# Substitutions in a minibinder against a sigma-70 region 2 domain protein

The target is an RNA polymerase sigma-70 region 2 domain-containing protein from Verrucomicrobiae. Its site is largely helical, with some loops, and mixes nonpolar side chains with several arginines. The binder has 72 residues in two helices.

Target sequence: MDDVGNPGDSEVSQAFVGELANHQTAMLAFIRALMPGSSGARDLLQEVNIILWQKRTHFEPGTSFKAWSFQVIRYHLMNHRRRLASKGWLVFDDDLVERISPALEADPEELECRHQALHHCLSKLRPKDRALLQHRYASGAPLSDYAKAINRSAGTLKATLFNLRGTLRKCLERRFQEQGIPLP

Starting binder: GEEEEEEFEKAAKSLFNFFEKFLKDFHDDLKKAEKDGDEDEIEAIIILILSILALYKQTIQRLLEEYERKNQ

All structures, and the effects of all substitutions, come from computation rather than measurement. Each variant is made from and compared with the parent, the best design up to that point.

## I45E

Is complex formation favoured or disfavoured by I45E? Binder I45, in helix 2, only grazes target R165.

Prediction: Disfavoured. E45 forms a salt bridge with R165, but binder D29 loses its hydrogen bond to target Y137, and binder D40 its salt bridge with target R169. Binder D29 and E41 already pair with R165, so a third acid may crowd them.

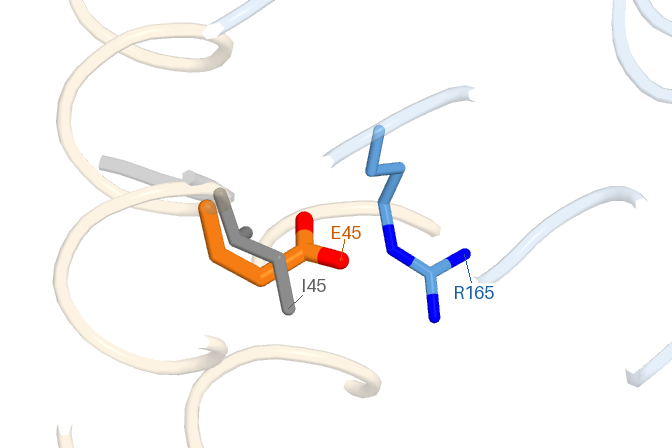
I45E beside target R165, with the old side chain gray, the new one orange and the target blue. Each close-up shows one of several predicted models, with close polar atoms joined by dashes; the text counts only contacts that most of the models share.

## F26Y

How would F26Y change engagement with the target? Binder F26, in helix 1, rests against target Y137.

Prediction: It weakens engagement. Y26 keeps that contact, and binder F22 even gains a backbone hydrogen bond with Y137. The added hydroxyl may be awkward to accommodate, but the contacts do not explain the loss.

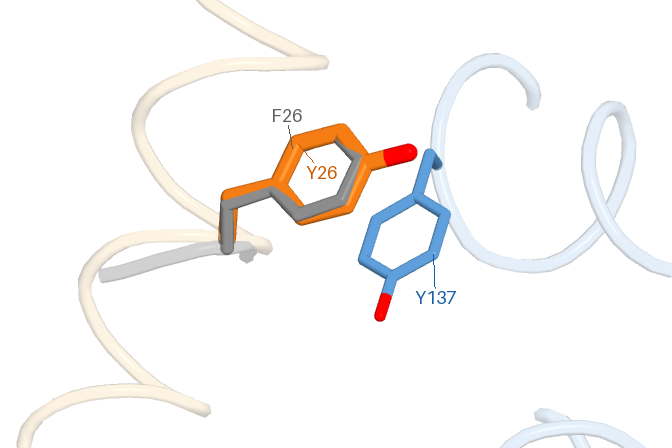
F26Y with target Y137.

## L64V

Should I prioritize L64V when choosing binders to make? Binder L64, late in helix 2, touches target T25 and L28.

Prediction: No; expected binding falls. V64 touches only T25, and binder K57 and Q58 lose contact with target A29 and L111, respectively. Valine is probably too short to reach L28, and its branched shape is less suited to a helix.

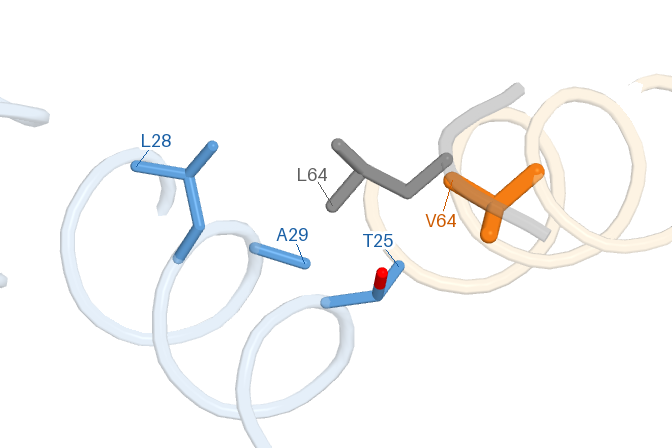
L64V with target T25, L28 and A29.

## Y56R

What consequence does Y56R have for binding? Binder Y56, in helix 2, lies against target A33.

Prediction: Modelled binding becomes weaker. R56 hydrogen-bonds to the backbone of target R32 but gives up A33. The ring's nonpolar packing seems worth more than this bond, and a positive charge near R32 may also be unwelcome.

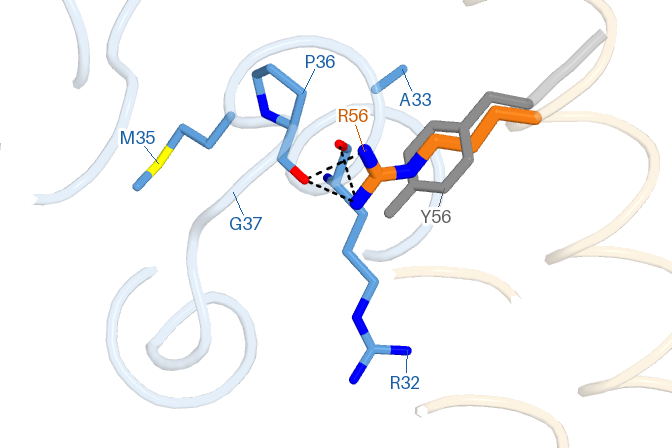
Y56R with target R32, A33, M35, P36 and G37.

## L64M

Does L64M favour or disfavour the complex? The parent still has leucine here, against target T25 and L28.

Prediction: Neither; formation is essentially unaffected. M64 retains both contacts. Together with the valine result, this suggests that the position needs a nonpolar side chain long enough to reach L28. The parent keeps its leucine.

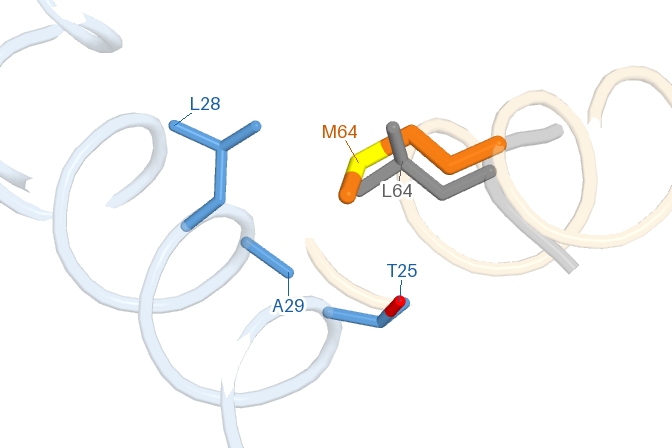
L64M with target T25, L28 and A29.

## D25G

What would D25G do to engagement? Binder D25, in helix 1, forms a salt bridge with target R136 and touches Y137.

Prediction: It strengthens engagement, and this variant becomes the parent. G25 hydrogen-bonds to R136 through its backbone. Binder F22 gains a backbone hydrogen bond with Y137, and binder F16 reaches target P36. Although glycine usually destabilizes helices, removing the side chain may let this one sit closer to the target.

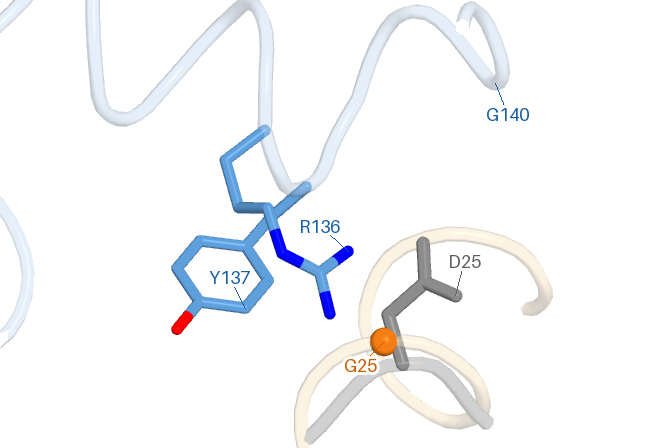
D25G with target R136, Y137 and G140.

## F8M

Should I give F8M priority? Binder F8, early in helix 1, just brushes target R42.

Prediction: No particular reason; expected binding is about the same. M8 has no consistent target contact, so the position appears peripheral. Binder E20 replaces F16 against target P36 and G37, and binder G25 loses its hydrogen bond to R136, which suggests that this bond alone does not explain the benefit of D25G.

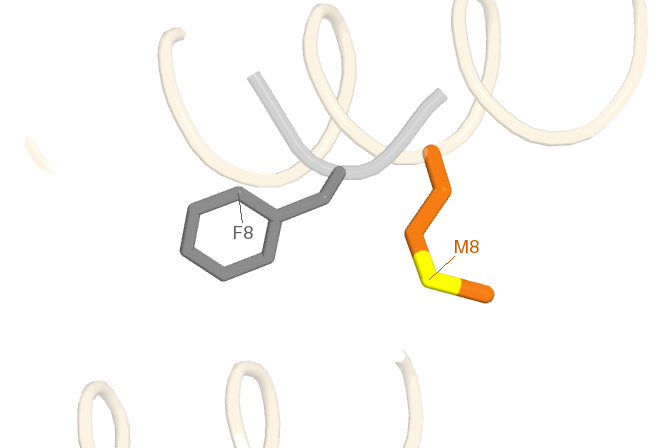
F8M, with the old binder overlaid on the new pose and no target residue near enough to draw.

## I47L

What follows for binding from I47L? Binder I47, in helix 2, nestles among target R169, L172, F176 and P184.

Prediction: Little; computed binding is essentially unchanged. L47 trades L172 for E173 and keeps the other contacts. The two side chains match in size and are both nonpolar, and this patch apparently accepts either shape.

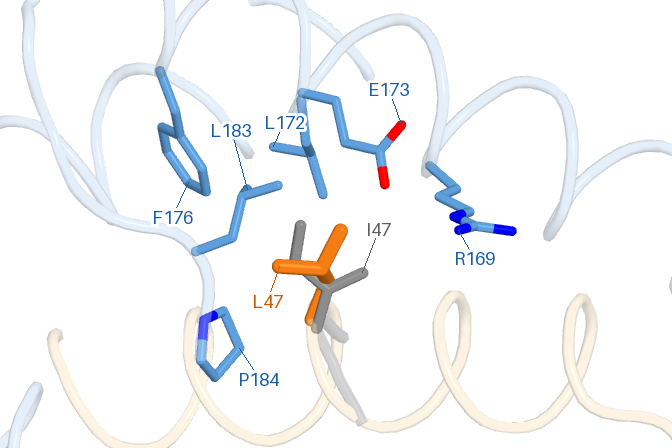
I47L with target R169, L172, E173, F176, L183 and P184.

## Q61V

Is complex formation helped or hindered by Q61V? Binder Q61, in helix 2, touches target A29.

Prediction: Neither, to any clear degree. V61 touches target T25 instead, while other contacts shift in both directions. Glutamine's polar amide does not appear to be needed here.

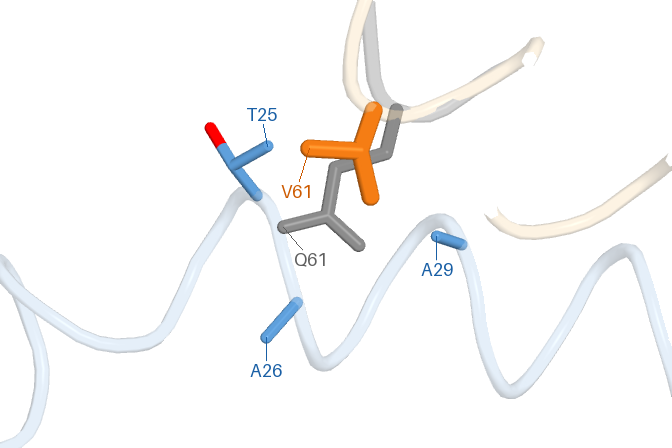
Q61V with target T25, A26 and A29.

## E43D

How would E43D alter engagement? Binder E43, early in helix 2, forms a salt bridge with target R99 and lies against R169.

Prediction: It leaves engagement about the same. The shorter D43 forms salt bridges with both arginines. Either acid seems to suit this positive patch, and the extra pairing brings no evident gain.

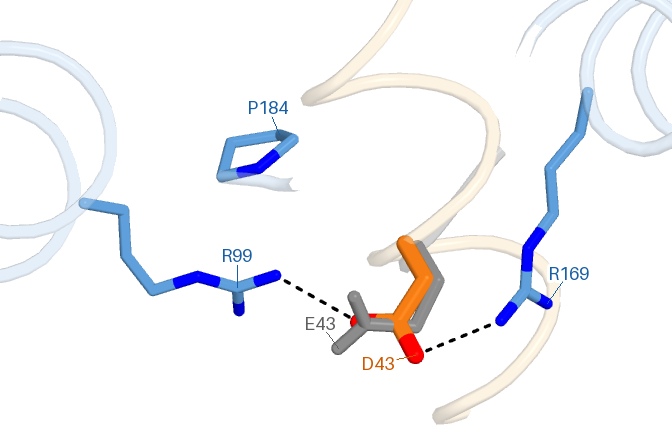
E43D with target R99, R169 and P184.

## E5M

Is E5M worth prioritizing? Binder E5, near the start of helix 1, has no consistent target contact in the parent.

Prediction: Not especially; expected binding barely differs. M5 finds no lasting partner either. A nonpolar side chain presumably offers little without a surface to bury against.

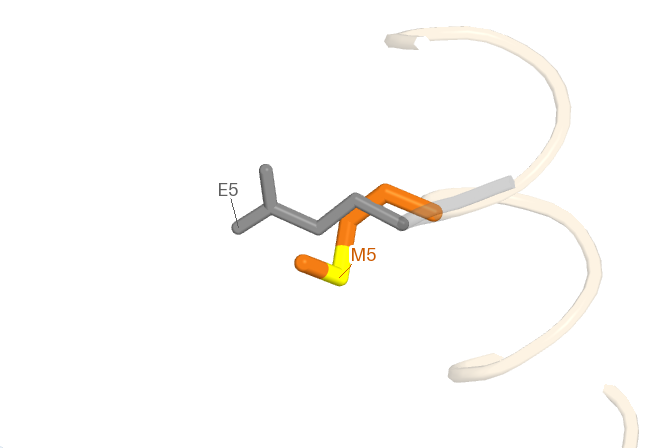
E5M, with the old binder overlaid on the new pose and no target residue within drawing range.

## E41I

What does E41I mean for binding? Binder E41, early in helix 2, touches target F162 and forms a salt bridge with R165.

Prediction: Modelled binding becomes weaker. I41 still touches F162 but cannot pair with R165, and binder I47 loses contact with target F176. The missing salt bridge is the likely cause: glutamate serves both neighbours, packing with its carbon chain and pairing with its charged tip.

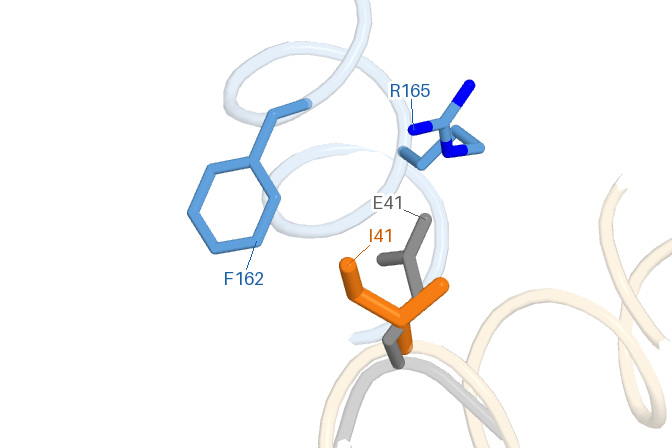
E41I with target F162 and R165.

## F22L

Is the complex favoured or disfavoured by F22L? Binder F22, in helix 1, lies against target Y137 and A138, and its backbone hydrogen-bonds to that of Y137.

Prediction: Favoured, and this variant becomes the parent, retaining D25G. L22 keeps only the packing against Y137. Further along the helix, binder F16 moves from target P36 and G37 to R32, and binder E20 takes its place. The smaller side chain may let helix 1 settle better, though the local contacts alone do not explain the gain.

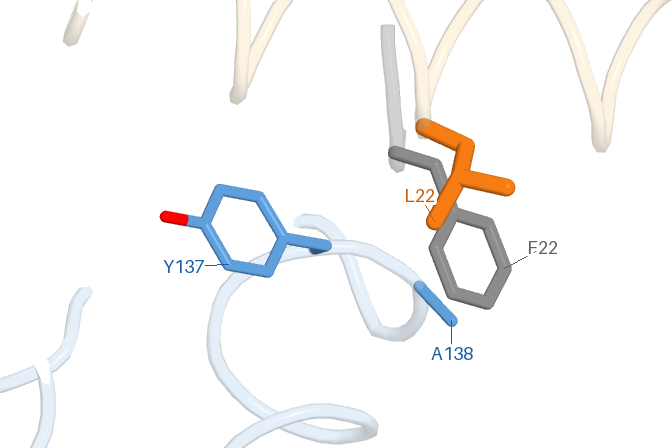
F22L with target Y137 and A138.

## Q58T

How would Q58T affect engagement? Binder Q58, in helix 2, touches target L111 and E112 and hydrogen-bonds to E112.

Prediction: It leaves engagement roughly unchanged. T58 keeps only L111, which binder A54 now also touches. The bond to E112 seems dispensable, perhaps because water can satisfy the same polar groups.

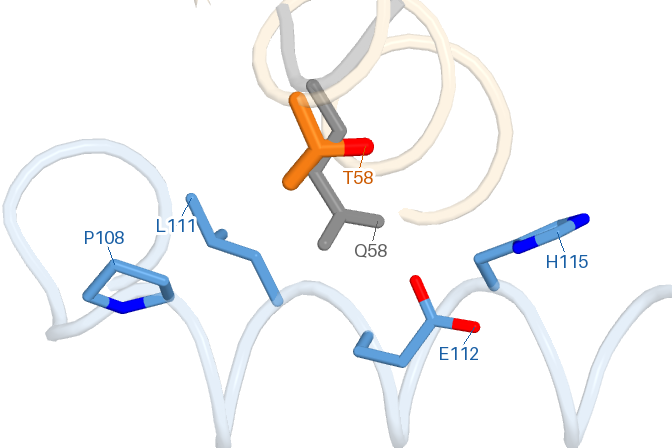
Q58T with target P108, L111, E112 and H115.

## I60K

Should I prioritize I60K? Binder I60, in helix 2, sits against target A29 and R32.

Prediction: No; expected binding falls. K60 makes no consistent target contact, and R32 also loses its salt bridge with binder E9 and its packing with binder F16. Lysine probably both removes a useful nonpolar surface and repels the arginine.

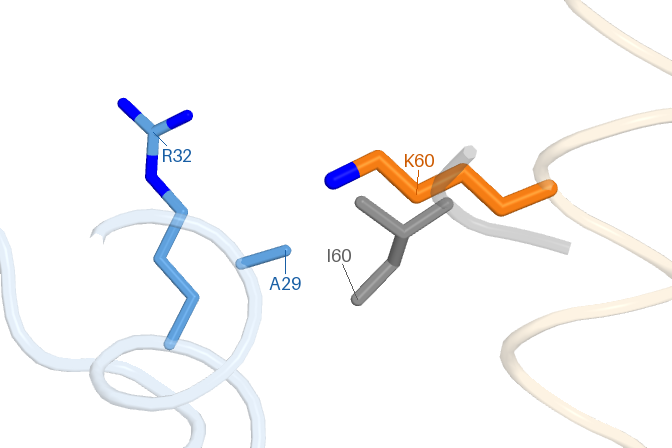
I60K with target A29 and R32.

## The resulting design

The best design overall carries D25G and F22L. Its predicted binding is far better than that of the starting binder, and its interface is modelled with confidence.

Final binder: GEEEEEEFEKAAKSLFNFFEKLLKGFHDDLKKAEKDGDEDEIEAIIILILSILALYKQTIQRLLEEYERKNQ

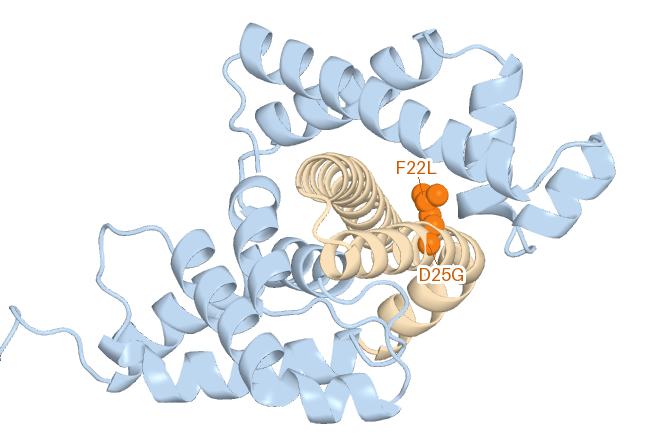
The whole final complex, with the target pale blue, the binder pale orange and the changed side chains as orange spheres.

## What this target wants

The predictions favour a nonpolar face along binder helix 2. Binder I46, I47, L48, L50 and L53 cover target residues including L96, I100, L104, L168, L172 and F176, while binder K57 hydrogen-bonds to the backbone of L104. Of these, only position 47 is varied, and it accepts leucine. Further along, the predictions favour an aromatic ring at binder position 56, a nonpolar side chain at 60, and leucine or methionine at 64.

Acids meet the target's arginines: binder E41 pairs with R165, and either glutamate or aspartate at 43 pairs with R99. Where helix 1 meets target R136 and Y137, the favoured binder residues are leucine at 22, glycine at 25 and phenylalanine at 26. Positions 5, 8, 58 and 61 tolerate the substitutions tried.

The predictions argue against positive charges at binder positions 56 and 60 near target R32, valine at 64, tyrosine at 26, removing the acid at 41, and adding one at 45. More contacts do not guarantee better predicted binding: both retained substitutions shrink a side chain and give up some of its contacts.